Interviewer: An aspartate sits just past a helix, between a glutamate and a pair of arginines, on our target, an Xcc1710-like domain-containing protein from Gammaproteobacteria.

The target sequence is: MNFSLADSADGFNIQAFEPGEIRINERIFTRNLILTPEKLLEDWPAEDVASLQDTHFEAILELAPDILLLGTGERQIFPSAACYANLMSRRIGIEIMDTAAACRTYNILAAEDRRVAAALLLR

The starting antibody Fv is: VH: EVQLVQSGAEVKKPGSSVKVSCKASGGSSEMPIFSWVRQAPGQGLEWMGVILLFIMIPDYAQKFQGRVTITADESTSTAYMELSSLRSEDTAVYYCARLVIEDVGTPSDYWGQGTLVTVSS VL: NFMLTQPHSVSESPGKTVTISCTRSSGSSPRRSYQWYQQRPGSAPTTVIYRNTNRPSGVPDRFSGSIDSSSNSASLTISGLKTEDEADYYCQSGDGNRGDKVFGGGTKLTVL

Predicted structure:
């Protein structure tokens, strides 16, 4: 997996979000993605909640955050617990919410120096 | 507009406990983080701890570990800070605060009015 | 355990620029998250900078924050200084552990 590294002192900051479009550090993204304050994966292959599999969370295992925020699109949709069971066994907390809420929560947790990752379905 | 309203001033004896409340009212009900900060008379700010509401896990400054308990009630949008085994050096104004991002990328800063706790015999 | 050291006071004339330093006593890591708070006399603090450089809603863009990893420090810069900027200013940071957040001692800014 190829992560882009943050090149600003602030790390990756989510500046705007609407369904299908997210602005991060003055760049516009339209594909589903994963980010931490340090790293961005813009080619995350997850399509929707129903198709999530444990392999979609391998990047999260590599990032090893304390907290994962899963943004499920315009509404909160709970995936099968089987797809994230490996995260729980490694004591990675997962919080599932709509993507707009995940964007807001990510910015707050990053400001609190938390080891947070956000995996975001944009639609 | 969001307001953080704290409980009133208290006078306490050494060895007792105090519980200060901080209620969010008005504006958005999304209140993911409450922080607690205190300020002794004529002194600087001192961080006490925080609670992350969506996971309900508090973190405490090491200085207060074992004496402070931070809790919250999401249904009433109220956070609590309880400090036990009070001493005279715990006399301070206690603030609750939160940084809220109501629009993605544009946070809003909210602080309570402060609660004076006086510890004297 | 670490400390954040700020100058006790700074002063400058209206319209000028002031910079308030915040130096960490120990710890490595160039990417420490620093916050800055303004407190006017008799008032609760307000946040003016979070995550090193970001301004909360309502904070004018003449307030800016920066970090310098080579000197293990952060700075708050206020340009176009106004008399209403006269206040105490506190930096805050941690070492990446959840319970190890510390405020600096505070800097009294006087606008002459």

Designer: The structures, and every verdict on whether binding rises, falls or holds, are computed rather than measured. H: and L: mark the antibody's heavy and light chains, each numbered sequentially; unprefixed residues are the target's.

Interviewer: What happens with L:Arg31Tyr + L:Tyr50Arg + L:Arg98Lys?

Designer: Initially, L:Arg31 hydrogen-bonds to Ser8's backbone, L:Tyr50 grazes Ala111, and L:Arg98 lies against Arg114. Computed binding is essentially unchanged, so the start remains our reference, the best design so far. A new salt bridge from L:Arg50 to Glu112 may offset the lost hydrogen bond.

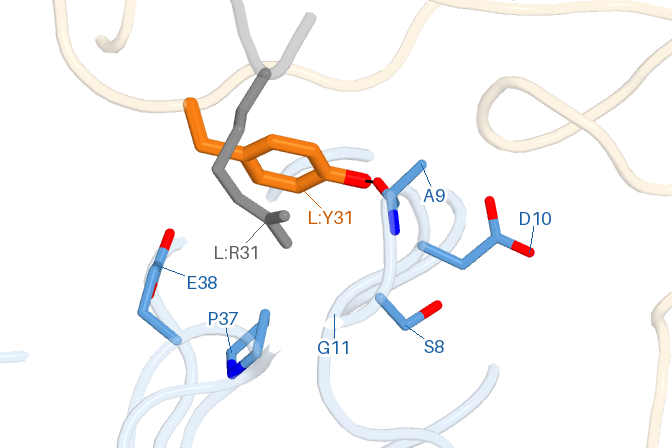
L:Arg31Tyr near Ser8, Ala9 and Glu38, with the old side chain gray, the new orange and the target blue. In every panel, a dashed line is a polar contact in that particular model; the text follows the consensus of the predictions, so the two can differ.

Interviewer: And L:Ser33His + L:Gly94Ser + L:Gly99Lys?

Designer: L:Ser33 hydrogen-bonds to Asp113, L:Gly94 brushes it, and L:Gly99 has no stable contact. The trial is computed to be favorable and becomes the reference. L:His33 bonds to Ala110's backbone and L:Ser94 to Asp113, while L:Arg31 and L:Arg98 gain salt bridges to Asp113 and Glu38 respectively. This richer polar network probably helps.

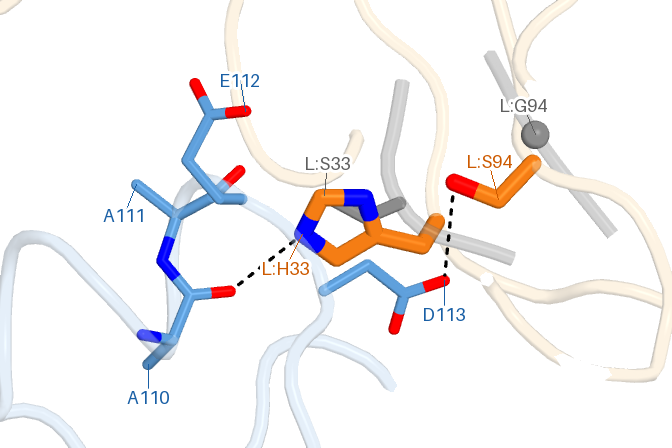
L:Ser33His + L:Gly94Ser beside Ala110 and Asp113.

Interviewer: What about H:Leu52Ile + H:Val104Phe + L:Gly96Ser?

Designer: H:Leu52 rests on Leu109, H:Val104 on Ile14, Gln15, Ala16 and Cys103, and L:Gly96 skims Arg115. Computed binding holds level, and the reference stays. H:Ile52 keeps Leu109 and H:Phe104 additionally reaches Phe17 and Arg104, so a larger hydrophobic group seems tolerated there.

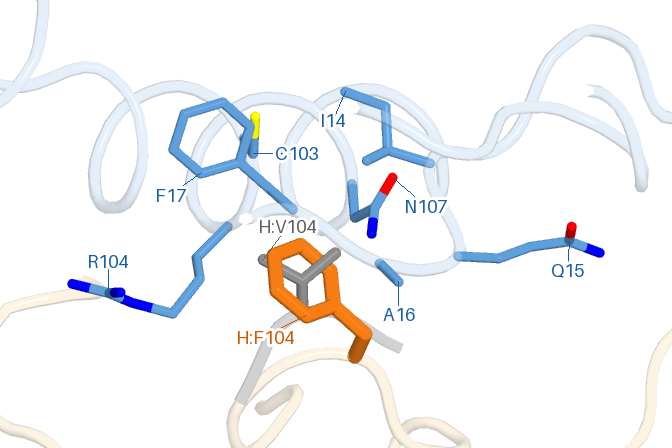
H:Val104Phe among Ile14, Ala16, Phe17 and Cys103.

Interviewer: How does H:Asp103Arg + H:Val104Thr + L:Asn97Ile fare?

Designer: H:Val104 covers that patch, while H:Asp103 just reaches Arg104 and L:Asn97 grazes Arg115. The calculation strongly disfavors the combination. No reliable pose emerges, so contacts cannot explain it; repulsion between H:Arg103 and Arg104 is only a guess.

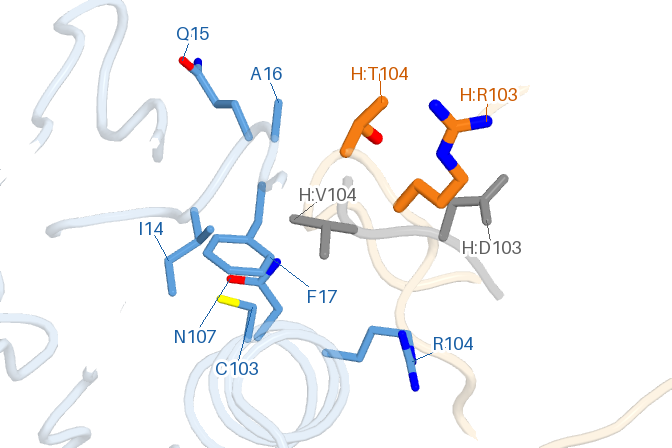
H:Asp103Arg + H:Val104Thr laid onto the reference pose near Ile14, Cys103 and Arg104.

Interviewer: And H:Val104Lys + L:Arg31Phe + L:Ser94Tyr?

Designer: These replace the same valine and two partners of Asp113. Computed binding goes down. The pose shifts, with H:Lys104 against Gln15, L:Phe31 disengaged, and L:Tyr94 on Asp113 and Arg114. Losing both hydrophobic packing and polar bonds to Asp113 is the likely cost.

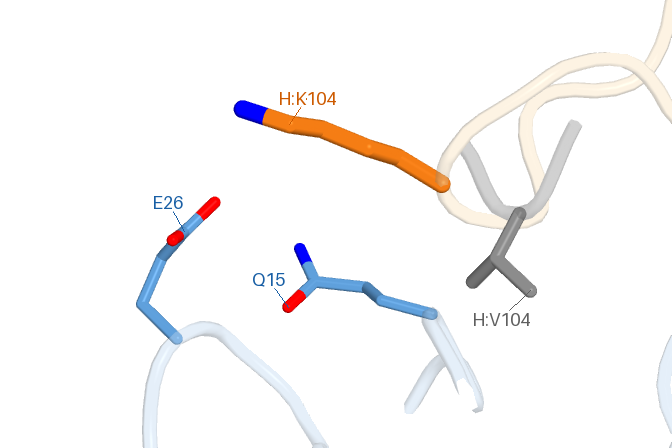
H:Val104Lys near Gln15 and Glu26, with the old binder laid onto the new pose.

Interviewer: What comes of H:Asp59Glu + L:Thr53Val + L:Asn54Glu?

Designer: H:Asp59 forms a salt bridge with Arg114; L:Thr53 hydrogen-bonds to Asp10, which L:Asn54 brushes. This is computed to be unfavorable. The longer H:Glu59 merely rests against Arg114, and L:Val53, lacking a hydroxyl, releases Asp10. Either loss could matter.

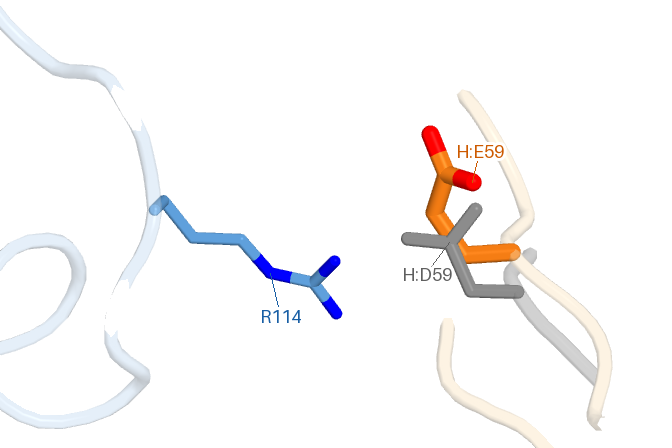
H:Asp59Glu beside Arg114.

Interviewer: How about H:Ile101Met + H:Pro107Leu + L:Arg32Ala?

Designer: In CDR-H3, H:Ile101 contacts Asn107 and Ile108, and H:Pro107 has no steady partner; L:Arg32 leans on Ala9. Computed binding goes up sharply, making this the reference. H:Met101 also reaches Arg104, while H:Leu107 grazes Ala111 and L:Ala32 grazes Ala9. Flexible methionine may fit the helix better, but these modest changes hardly explain so large a gain, and no swap is isolated.

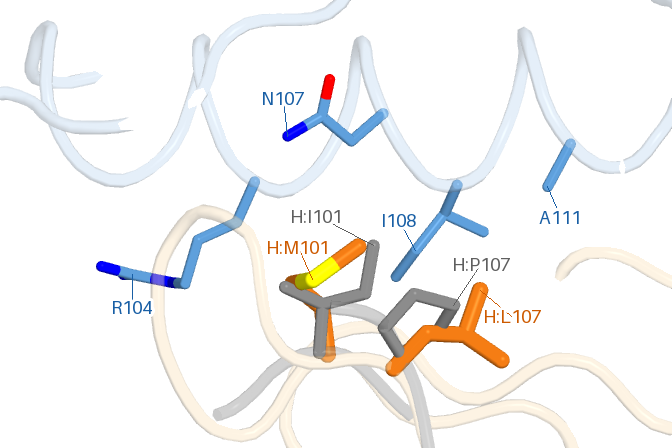
H:Ile101Met + H:Pro107Leu along Arg104, Asn107, Ile108 and Ala111.

Interviewer: And H:Leu52Tyr + H:Met101Tyr + L:His33Lys?

Designer: H:Leu52 meets Leu109, H:Met101 lies along the helix, and L:His33 bonds to Ala110. The trial is strongly disfavored by the calculation. H:Tyr52 adds contacts with Glu112 and Arg114, but H:Tyr101 loses Arg104 and L:Lys33 loses the backbone bond, which may outweigh them.

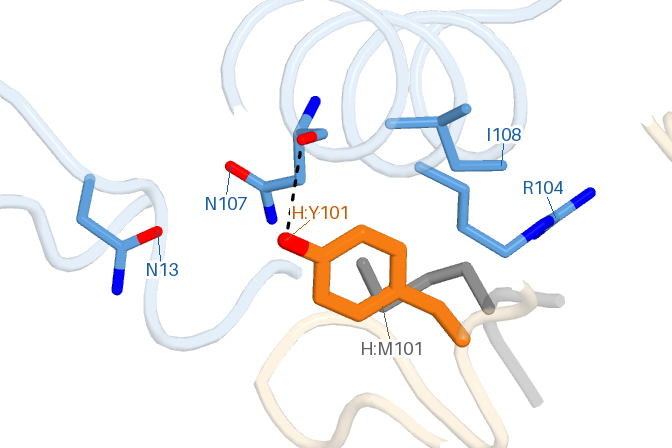
H:Met101Tyr near Arg104, Asn107 and Ile108.

Interviewer: What does H:Phe54Thr + L:Asn97Gln + L:Arg98Gln do?

Designer: H:Phe54 covers Glu95 and Thr105, L:Asn97 skims Arg115, and L:Arg98 pairs with Glu38 and Asp113. Computed binding goes down steeply. H:Thr54 scarcely reaches Thr105 and neutral L:Gln98 disengages, so lost packing and lost salt bridges are both suspects.

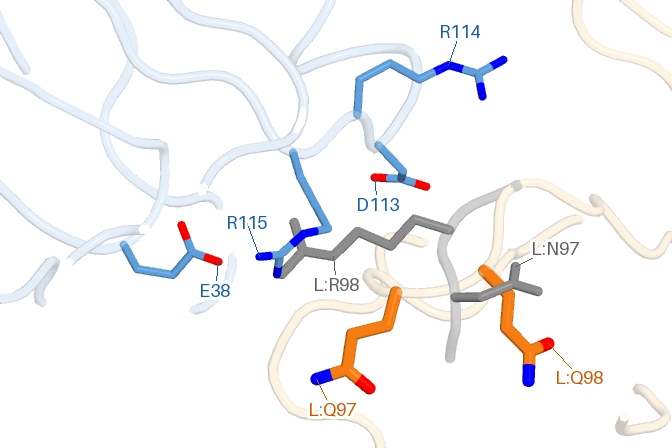
L:Asn97Gln + L:Arg98Gln near Glu38, Asp113 and Arg115.

Interviewer: And H:Gly105Ala + L:Ala32Leu + L:Arg98Tyr?

Designer: H:Gly105 lightly meets Ile14, Gln15 and Asn107, L:Ala32 brushes Ala9, and L:Arg98 holds its salt bridges. The result is computed to be very unfavorable. L:Tyr98 rests on Asp113 without a complementary charge, a plausible cause, though replacing glycine could also strain CDR-H3.

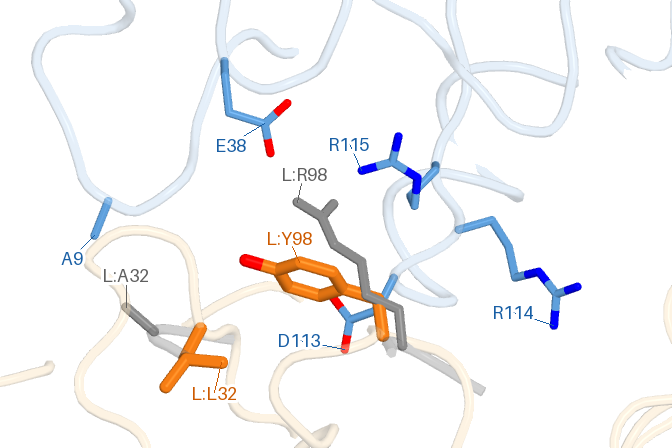
L:Ala32Leu + L:Arg98Tyr with Ala9, Glu38 and Asp113.

Interviewer: What about H:Met31Asp + H:Leu99Arg + L:Arg98Leu?

Designer: H:Met31 grazes Thr105 and Ile108, H:Leu99 lies against Glu112, and L:Arg98 bridges Glu38 and Asp113. The calculation disfavors this trial. H:Arg99 pairs with Glu112 and L:Arg31 with Glu38, perhaps only partly compensating for the bridges L:Leu98 cannot make.

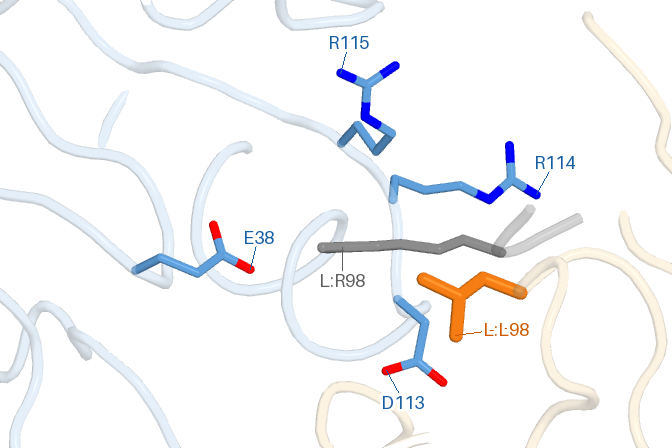
L:Arg98Leu beside Glu38 and Asp113.

Interviewer: How does H:Val50Asp + H:Leu99Lys + H:Met101Trp turn out?

Designer: H:Val50 skims Glu112 and Arg114, H:Leu99 contacts Glu112, and H:Met101 spans Arg104, Asn107 and Ile108. Computed binding goes down. H:Lys99 and H:Trp101 bond to Glu112, but H:Asp50 brings negative charge near it. The pose also shifts, taking H:Val104 off Ile14 and Ala16, possibly to accommodate the bulky tryptophan.

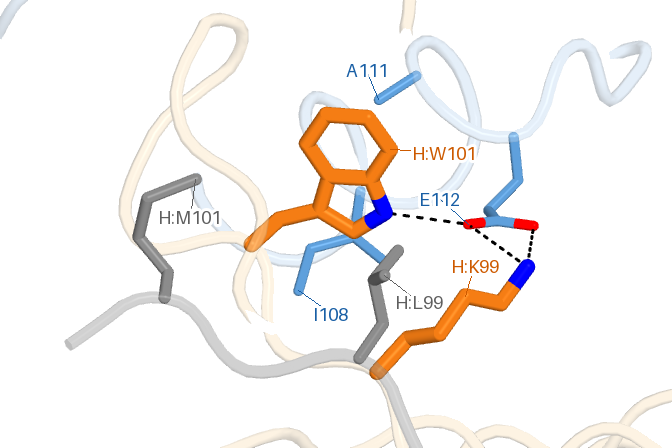
H:Leu99Lys + H:Met101Trp near Ile108, Ala111 and Glu112, with the old binder laid onto the new pose.

Interviewer: And H:Val50Thr + H:Val104Gly + L:Arg31Ser?

Designer: H:Val50 brushes Glu112 and Arg114, H:Val104 covers Ile14, Ala16 and Cys103, and L:Arg31 pairs with Asp113. This is heavily disfavored by the calculation. H:Gly104 has no side chain to cover the patch, and L:Ser31 loses the salt bridge; both probably contribute.

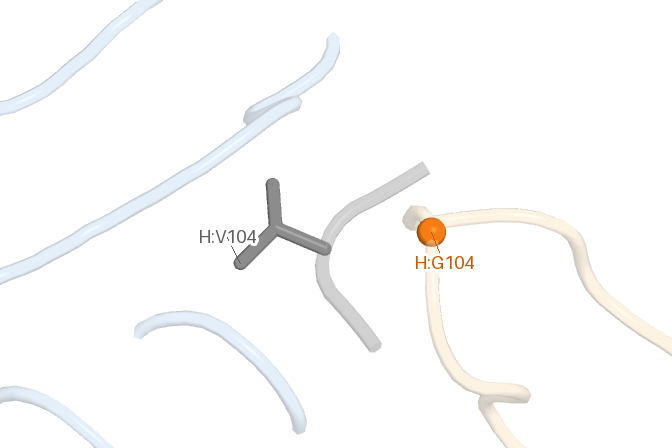
H:Val104Gly, with the old binder laid onto the new pose and no target residue close enough to draw.

Interviewer: What happens with H:Phe54Ala + L:His33Tyr + L:Ser94Asn?

Designer: H:Phe54 sits on Glu95 and Thr105, L:His33 bonds to Ala110, and L:Ser94 to Asp113. The set is computed to be unfavorable. L:Asn94 keeps its bond and L:Tyr33 switches to Asp10's backbone, but H:Ala54 hardly reaches Glu95, again suggesting that the ring matters.

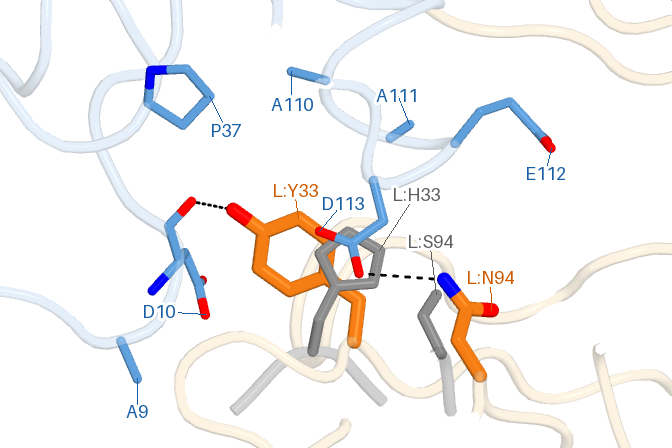
L:His33Tyr + L:Ser94Asn near Asp10, Ala110 and Asp113.

Interviewer: And H:Met31Phe + H:Ile55Tyr + L:Arg31Asn?

Designer: H:Met31 skims Thr105 and Ile108, H:Ile55 contacts Glu95, and L:Arg31 pairs with Asp113. Computed binding goes down. H:Phe31 finds no steady partner, H:Tyr55 moves to Gly93 and Ile94, and L:Asn31 rests on Glu38. The missing salt bridge may contribute.

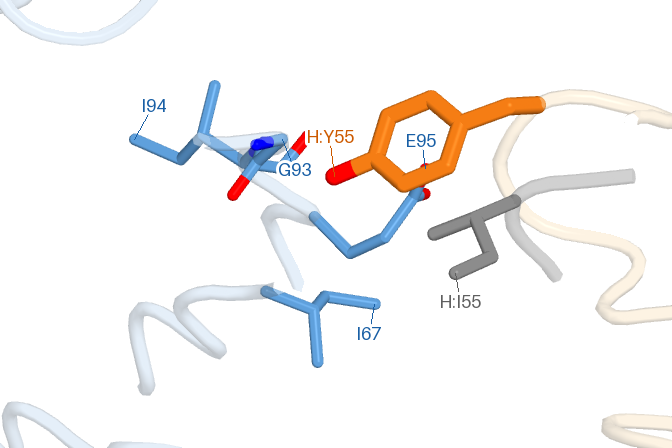
H:Ile55Tyr near Gly93, Ile94 and Glu95, with the old binder laid onto the new pose.

Interviewer: Which design comes out best?

Designer: The one carrying L:Ser33His + L:Gly94Ser + L:Gly99Lys and H:Ile101Met + H:Pro107Leu + L:Arg32Ala, with predicted binding far better than the start's.

Its sequence is: VH: EVQLVQSGAEVKKPGSSVKVSCKASGGSSEMPIFSWVRQAPGQGLEWMGVILLFIMIPDYAQKFQGRVTITADESTSTAYMELSSLRSEDTAVYYCARLVMEDVGTLSDYWGQGTLVTVSS VL: NFMLTQPHSVSESPGKTVTISCTRSSGSSPRAHYQWYQQRPGSAPTTVIYRNTNRPSGVPDRFSGSIDSSSNSASLTISGLKTEDEADYYCQSSDGNRKDKVFGGGTKLTVL

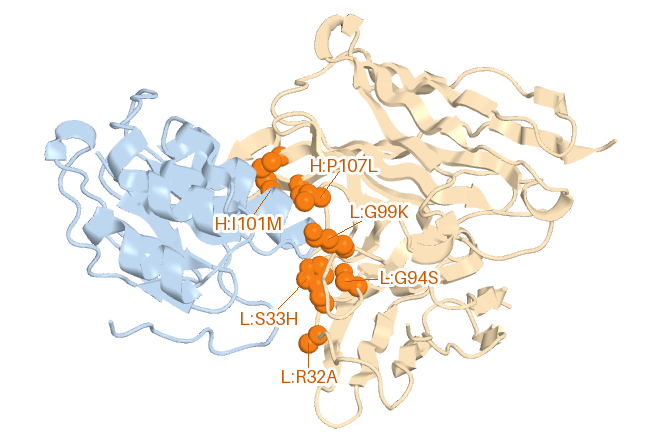
The whole final complex, with the target pale blue, the binder pale orange and the changed side chains as orange spheres.

Interviewer: What does this target want from a binder?

Designer: Since the swaps come in groups, individual preferences are inferences. The predictions favor hydrophobic packing from the heavy chain: flexible H:Met101 along the helix, valine or phenylalanine at H:104 over Ile14, Ala16 and Cys103, and the ring of H:Phe54 against Glu95 and Thr105.

Elsewhere they favor polar partners: L:Arg31, L:Ser94 and L:Arg98 around Asp113, L:His33 at Ala110's backbone, L:Thr53 at Asp10, and H:Asp59 at Arg114. Those two arginines appear replaceable only in the starting design, before their salt bridges form. The predictions disfavor combinations that remove these bridges, put bulky aromatics at H:101, shrink H:54, or make H:104 polar or tiny.